Side-chain replacements in a nanobody against a bacterial recombinase family protein

The target was a bacterial recombinase family protein, possibly a single domain of it: MLKYFIYCRKSTEEEERQILSIEAQLTELREYANREGLLIINEFTESKTAKEPGRPVFNQMVSEIEQGSAQDILAWNPDRLVRNSVDGGKIIYLVATGKIQSLKFPTLSK

Starting nanobody, numbered sequentially along the chain: EVQLVESGGGVVQPGGSLRLSCVASRISFHIIFIAWYRQTPGNQRDWLATILFEHLTRYADSVKGRFTVSRDNAKNTVYLQMNSLRPEDTALYYCRDFVNSYWGQGTLVTVSS

Predicted complex (target, then binder):
Amino acid sequence: MLKYFIYCRKSTEEEERQILSIEAQLTELREYANREGLLIINEFTESKTAKEPGRPVFNQMVSEIEQGSAQDILAWNPDRLVRNSVDGGKIIYLVATGKIQSLKFPTLSK
Amino acid sequence: EVQLVESGGGVVQPGGSLRLSCVASRISFHIIFIAWYRQTPGNQRDWLATILFEHLTRYADSVKGRFTVSRDNAKNTVYLQMNSLRPEDTALYYCRDFVNSYWGQGTLVTVSS
């Protein structure tokens, strides 16, 4: 049985765009997981409203995948998960070391 | 629903070049996360290269500088350009789609004099 982490993200710079709120992302992802029978181990949410740099919640999730707690990630669409080459490189490292099996994005399943 | 088909394998001499293709059978090819692997008999599949999004690429040390991954969105195709091939590159080569969790059937590359 594949073990999934849910990851949601929205920043204050995205409030005027057609970007789902964290709550809406969680609702949609939980419904998707239930429909598809996905085993959700934990949910990670990241809202960068402070002036602090980085993605500490994303980094914690990556660390837990490295440790083997889950092998799969569920996010609303790809830009919720990876925004830049640094974060993309971390995901690719998990692929290269065999720690990640799949990434699911409900916006692409149609 | 999504099926990946590798092609472009063949027999080449050491130092030669080949370009492998990985074509998705769906009408729309979502350019997210494709990786190349290779396998020799009796061994696990080894990761070689990944392309994420438009151009974020990473390579295994054994192929860095010799192999290049690229894509053509209009053709729903990801390529692996293999240069300076060596006998140890002989293997069955696979592409894998991490979004849909599919593997291709493989294409055989043989490097021999």

Every structure and outcome described here was computed, and nothing was measured.

1. The mutant R58->F + R96->I had a far lower predicted affinity than the starting nanobody, which remained the baseline. In CDR2, R58 had rested against target I92 and Y93, while R96 in CDR3 had hydrogen-bonded to target Q101, including its backbone. Neither new side chain can donate such bonds. The mutant could not be placed reliably on the target, and the loss could not be assigned to either replacement.

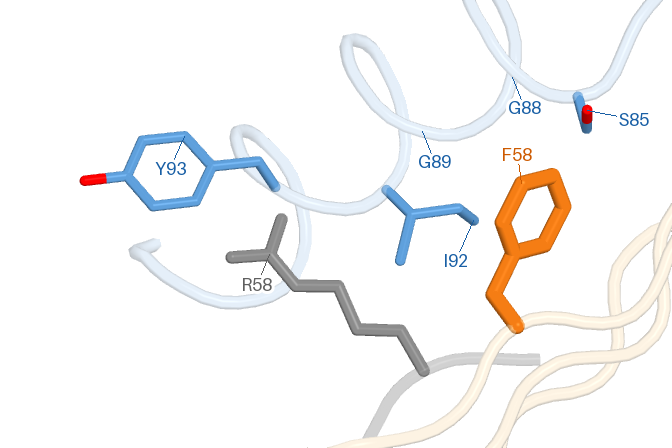
R58->F beside target S85, G88, G89, I92 and Y93, with the old side chain gray, the new one orange and target residues blue. Only one of the repeated predictions is pictured each time, with dashes for its possible hydrogen bonds; the text follows the consensus of the predictions, so the two can differ.

2. With I32->T + V99->I, computed binding went down. I32 in CDR1 had lain against target P78 and L108, whereas the smaller, more polar threonine made no lasting contact. In CDR3, I99 kept the valine's contact with target F105 and added L108, but the neighboring F98 lost target I100. The added reach apparently did not offset the hydrophobic contacts given up.

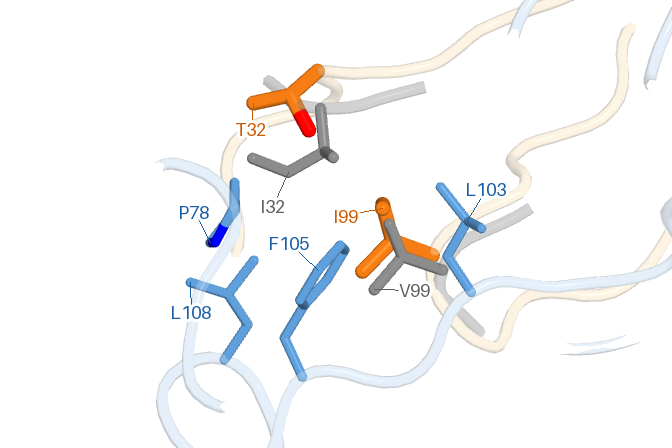
V99->I and I32->T with target P78, L103, F105 and L108.

3. The pair L56->K + R58->L was predicted to destabilize the complex severely, and gave no dependable model of it. Both CDR2 residues had faced a target helix, L56 at S85, G88 and I92, and R58 at I92 and Y93. A charged lysine may suit this uncharged patch poorly, although the loss of the arginine could also have contributed.

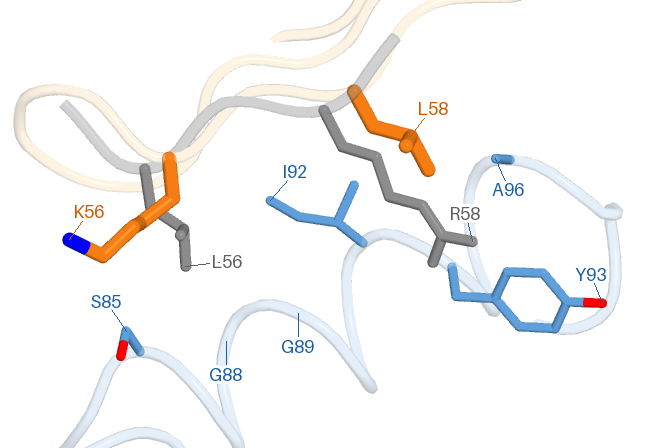
L56->K and R58->L with target S85, G88, G89, I92, Y93 and A96.

4. I32->P + I34->V, both in CDR1, was predicted to be deleterious. Proline kept the contacts with target P78 and L108, and position 34 had no persistent contact before or after. Elsewhere, R58 gained a hydrogen bond to the backbone of target S85, and F98 lost target I100. These shifts offer no clear explanation, but either replacement might have altered the shape of the loop.

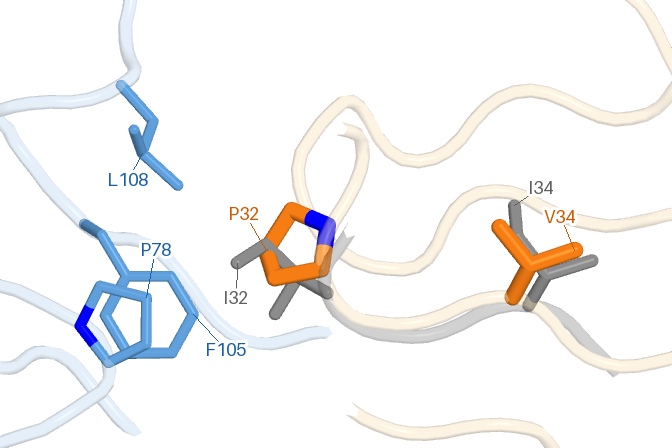
I32->P and I34->V with target P78, F105 and L108.

5. Predicted affinity was higher for I32->L + L56->I, which became the baseline. Both replacements changed only the branching of a hydrophobic side chain. L32 merely grazed target P78 and L108, and I56 kept target S85 and G88 while giving up I92. However, the nanobody's L52 now reached target V82, and R58 hydrogen-bonded to the backbone of target S85. The benefit may have come from a better seating of CDR2 as a whole, since the R58 bond had also appeared in mutant 4.

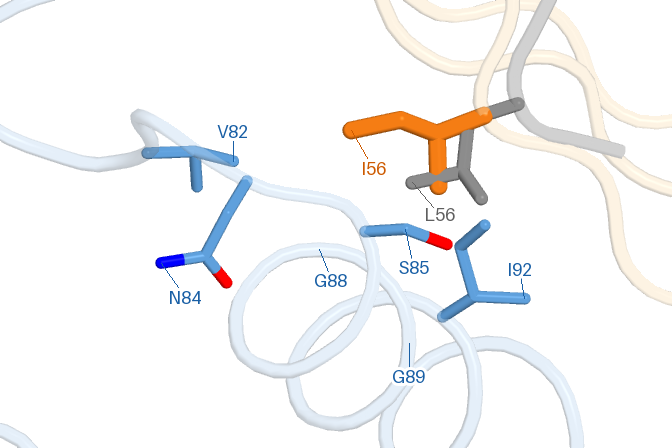
L56->I with target V82, N84, S85, G88, G89 and I92.

6. Computed binding went up with H30->S + H55->D, and both replacements were carried into the new baseline. Neither position 30 in CDR1 nor position 55 in CDR2 held a lasting contact before or after. The one gain was between the nanobody's F53 and target L103. An indirect effect on the loops is plausible, but the contacts do not show which replacement mattered.

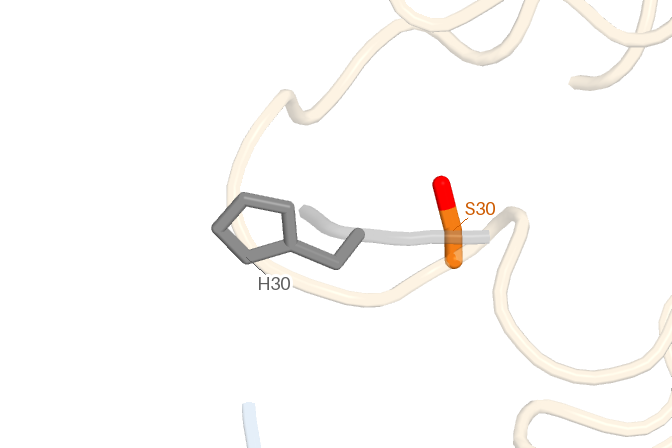
H30->S, with the old binder laid onto the new pose and no target residue near enough to be drawn.

7. I31->L + N100->D was predicted to be neutral and was not retained. Position 31 in CDR1 stayed out of contact. Unlike the asparagine, D100 in CDR3 formed a salt bridge with target K104 and a main-chain hydrogen bond with target L103. The nanobody's S101 also bonded to the backbone of target Q101, while R58 lost target G89. The new polar bonds may have done little more than replace bonds to water.

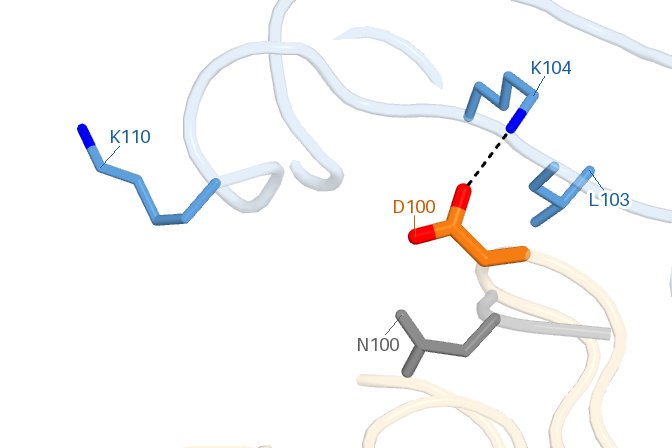
N100->D with target L103, K104 and K110.

8. For F33->H + R58->Y, predicted affinity was much lower, and no reliable complex emerged. F33 in CDR1 had sat against target I91, V95 and L103, a hydrophobic cluster likely to disfavor a polar histidine. R58 had hydrogen-bonded to target S85, including its backbone, and lain along G89 and I92. Either replacement could have been responsible.

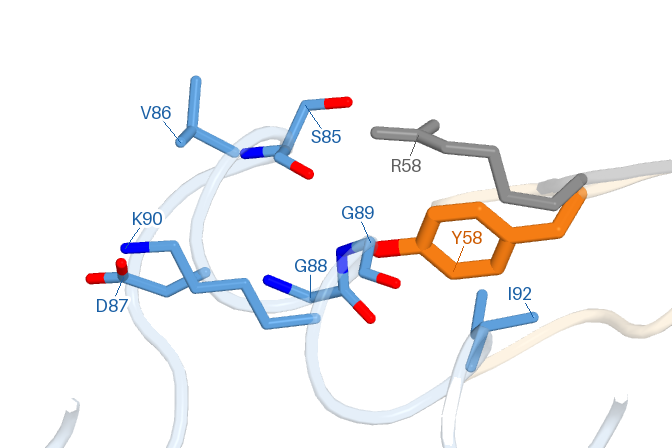
R58->Y, with the mutant laid onto the earlier design's pose, beside target S85, V86, D87, G88, G89, K90 and I92.

9. The combination I56->L + R58->Y was predicted to be strongly deleterious. The restored leucine kept target S85 but lost G88. Y58 hydrogen-bonded to the backbone of target S85 and G89 and lay against G88, G89 and I92, while the nanobody's F33 and W47 gained target I92 and V95, respectively. The contacts do not explain so large a loss. Since leucine had been accommodated in the starting design, the rigid tyrosine ring is the likelier cause.

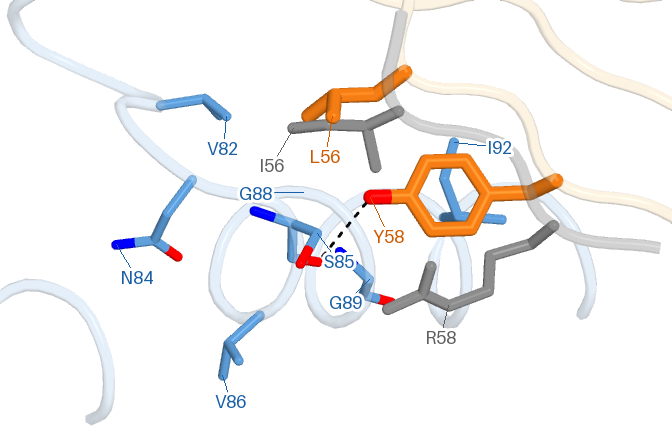
R58->Y and I56->L with target V82, N84, S85, V86, G88, G89 and I92.

10. F29->Y + R58->G left computed binding essentially unchanged, and the baseline stood. In CDR1, Y29 lost the faint contacts of F29 with target L108 and K110. G58 gave up the hydrogen bonds to target S85 and only brushed I92, while L52 gained target I91. The arginine thus appeared dispensable, suggesting that position 58 tolerates an empty space better than a bulky substitute.

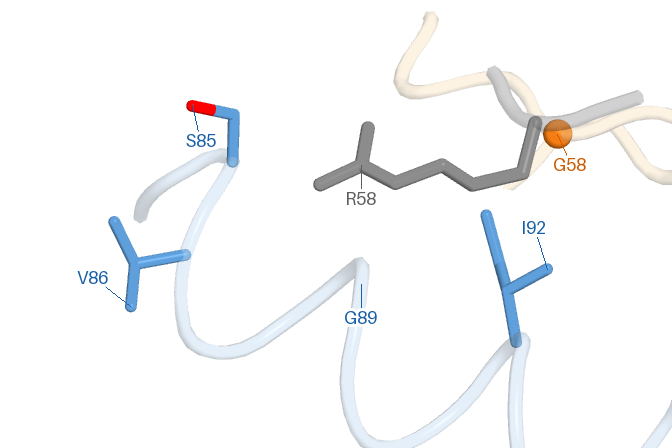
R58->G with target S85, V86, G89 and I92.

11. Computed binding went down sharply with F29->L + F98->A. In CDR3, F98 had covered target V95, I100 and Q101 and made a main-chain hydrogen bond with L103. Alanine lost that bond and only skimmed target V95, S102 and L103. The nanobody's F53 also lost target L103 and F105, although F33 gained I92. L29 made no lasting contact, but neither had Y29 in mutant 10, so removal of the F98 ring probably dominated.

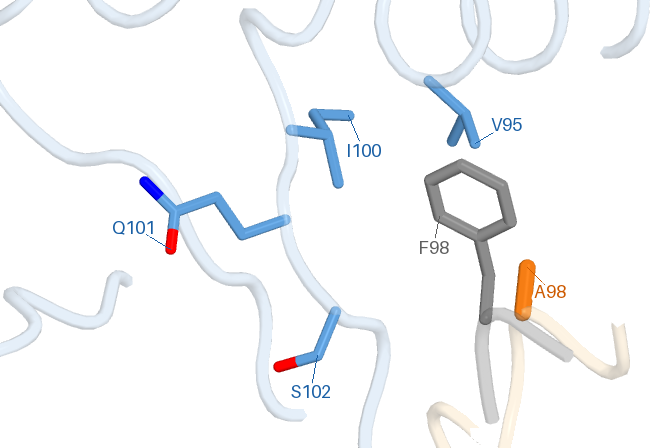
F98->A with target V95, I100, Q101 and S102.

12. F53->L + N100->D was predicted to destabilize the complex. F53 in CDR2 had spanned target P78, V82, L103 and F105, of which leucine retained only V82. D100 touched target L103 lightly and formed no salt bridge, though the nanobody's S101 again bonded to the backbone of target Q101. As N100->D had been tolerated in mutant 7, the lost aromatic surface is the more likely explanation.

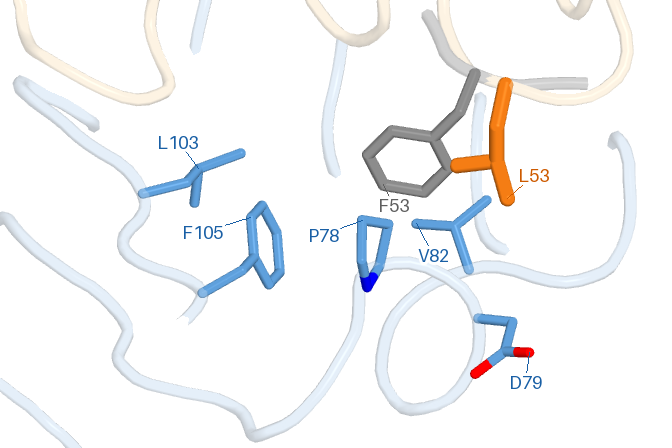
F53->L with target P78, D79, V82, L103 and F105.

13. Predicted affinity was far lower for R96->S + F98->Y, which lacked a well-defined binding position. Serine is probably too short to reproduce the hydrogen bond from R96 to the backbone of target Q101. Tyrosine keeps the ring of F98 but could bring a hydroxyl group close to the nonpolar target V95 and I100. The two effects could not be separated.

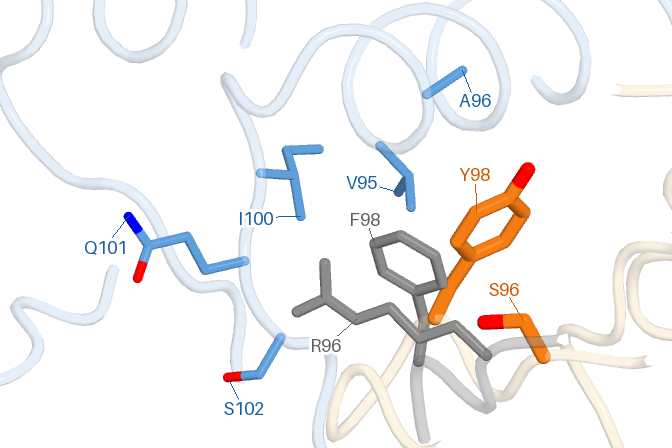
F98->Y and R96->S with target V95, A96, I100, Q101 and S102.

14. The CDR2 mutant F53->I + I56->W was predicted to destabilize the complex greatly. I53 held target P78 and V82 but no longer reached L103 or F105. W56 left target G88 and lay along V82, R83, N84 and S85. R58 lost target G89 and one hydrogen bond to S85, while L32 gained target P78. Tryptophan may have been too large for the helix surface, compounding the loss of the ring at 53.

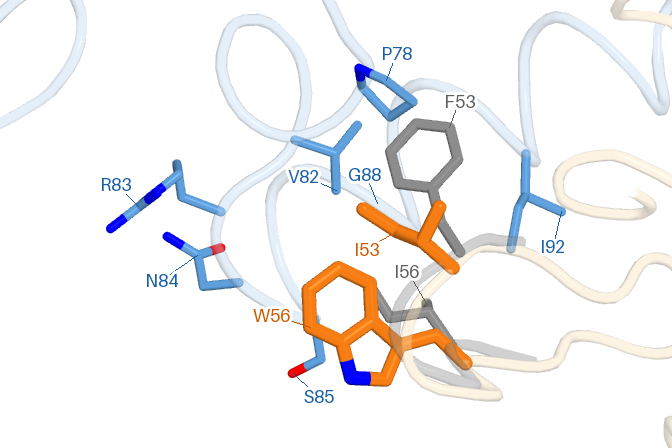
I56->W and F53->I with target P78, V82, R83, N84, S85, G88 and I92.

15. With F29->W + A35->Y, computed binding went down steeply, and the complex could not be modelled with confidence. Both CDR1 residues had made only marginal contacts, F29 with target L108 and K110, and A35 with target V95. A light contact need not mean spare room, and a tyrosine in place of the alanine may have crowded the interface or the nanobody itself.

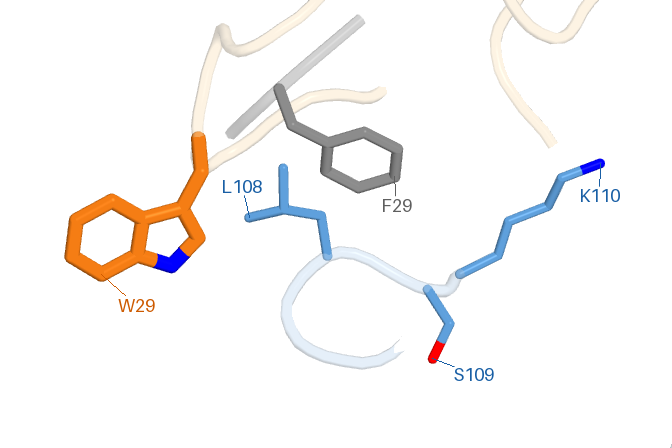
F29->W, with the mutant laid onto the earlier design's pose, beside target L108, S109 and K110.

16. F33->W + F53->M was predicted to be highly deleterious. W33 kept target I91 and L103, lost V95 and spread to L81, V82 and F105. M53 touched target P78, D79 and V82 but lost L103 and F105. Although W47 and R58 gained target Y93, F98 lost target I100, Q101 and its main-chain bond to L103. The larger ring at 33 may have shifted the nanobody enough to loosen CDR3.

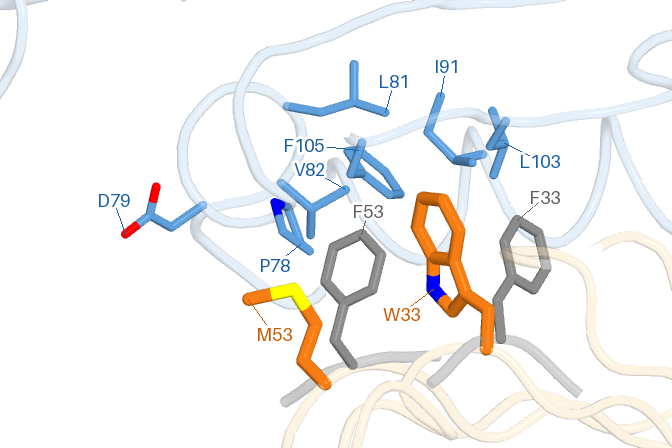
F33->W and F53->M with target P78, D79, L81, V82, I91, L103 and F105.

17. The mutant I56->P + F98->I had a much lower predicted affinity and no trustworthy binding position. Proline restricts the backbone and may have distorted CDR2 where I56 had met target S85 and G88. Isoleucine, though hydrophobic, lacks the flat face that F98 had presented to target V95, I100 and Q101. Either change might have sufficed.

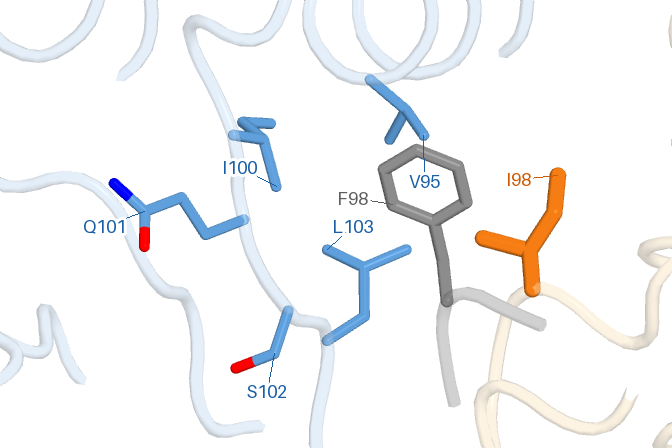
F98->I with target V95, I100, Q101, S102 and L103.

18. I56->S + N100->Y was predicted to destabilize the complex severely, leaving its structure uncertain. Serine removed most of the nonpolar bulk that I56 had set against target S85 and G88. N100 had made no lasting contact, but a tyrosine could have intruded near the target strand that pairs with CDR3. Neither explanation was tested alone.

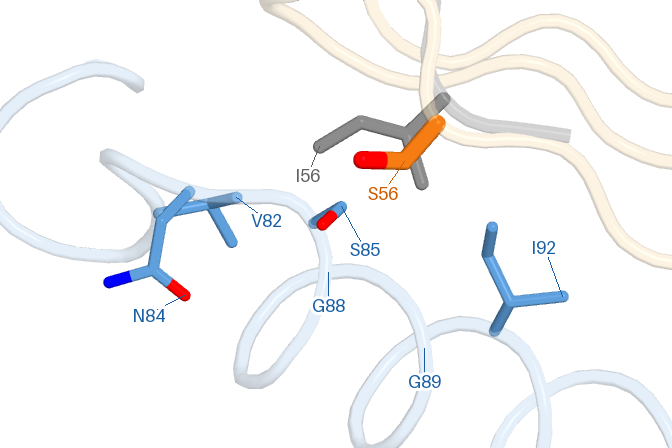
I56->S with target V82, N84, S85, G88, G89 and I92.

The best design was mutant 6, which carried H30->S + I32->L + H55->D + L56->I. Its interface was modelled with confidence, and its predicted affinity was far higher than that of the starting nanobody.

Final sequence: EVQLVESGGGVVQPGGSLRLSCVASRISFSILFIAWYRQTPGNQRDWLATILFEDITRYADSVKGRFTVSRDNAKNTVYLQMNSLRPEDTALYYCRDFVNSYWGQGTLVTVSS

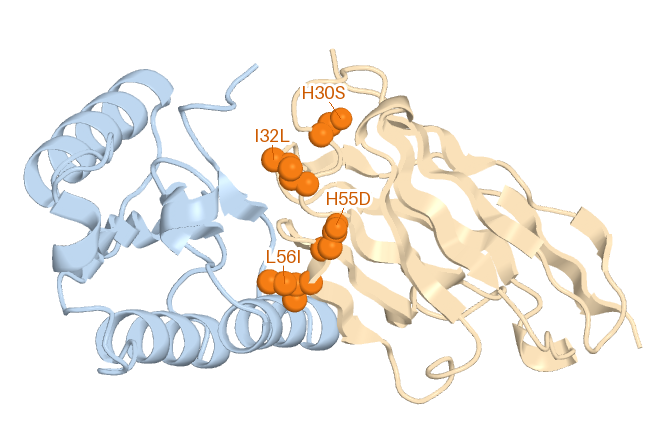
The final complex, with the target pale blue, the nanobody pale orange and the side chains that differ from the start shown as orange spheres.

The predictions favored a largely hydrophobic interface built on three nanobody phenylalanines: F33 against target I91, V95 and L103; F53 across target P78, V82, L103 and F105; and F98 over target V95, I100 and Q101. Every mutant that replaced one of them had lower predicted affinity, even when the substitute was aromatic. Main-chain pairing of F98 with target L103 and a hydrogen bond from R96 to the backbone of target Q101 accompanied this core.

Around it, the models favored medium-sized aliphatic side chains, with L52 and I56 over target G88, L32 against target L108 and V99 against target F105. W47 and T50 helped cover target I92. Position 58 accepted arginine or glycine, and the small polar S30 and acidic D55 were favored as a pair outside the contact surface.

Because all replacements were made in pairs, conclusions about single positions remain inferences. The predictions argued against phenylalanine, tyrosine or leucine at 58, loss of the arginine at 96, a large ring at 35, threonine or proline at 32, and lysine, serine, proline or tryptophan at 56. They favored preserving the fit of the three phenylalanines over adding bulk or peripheral polar bonds.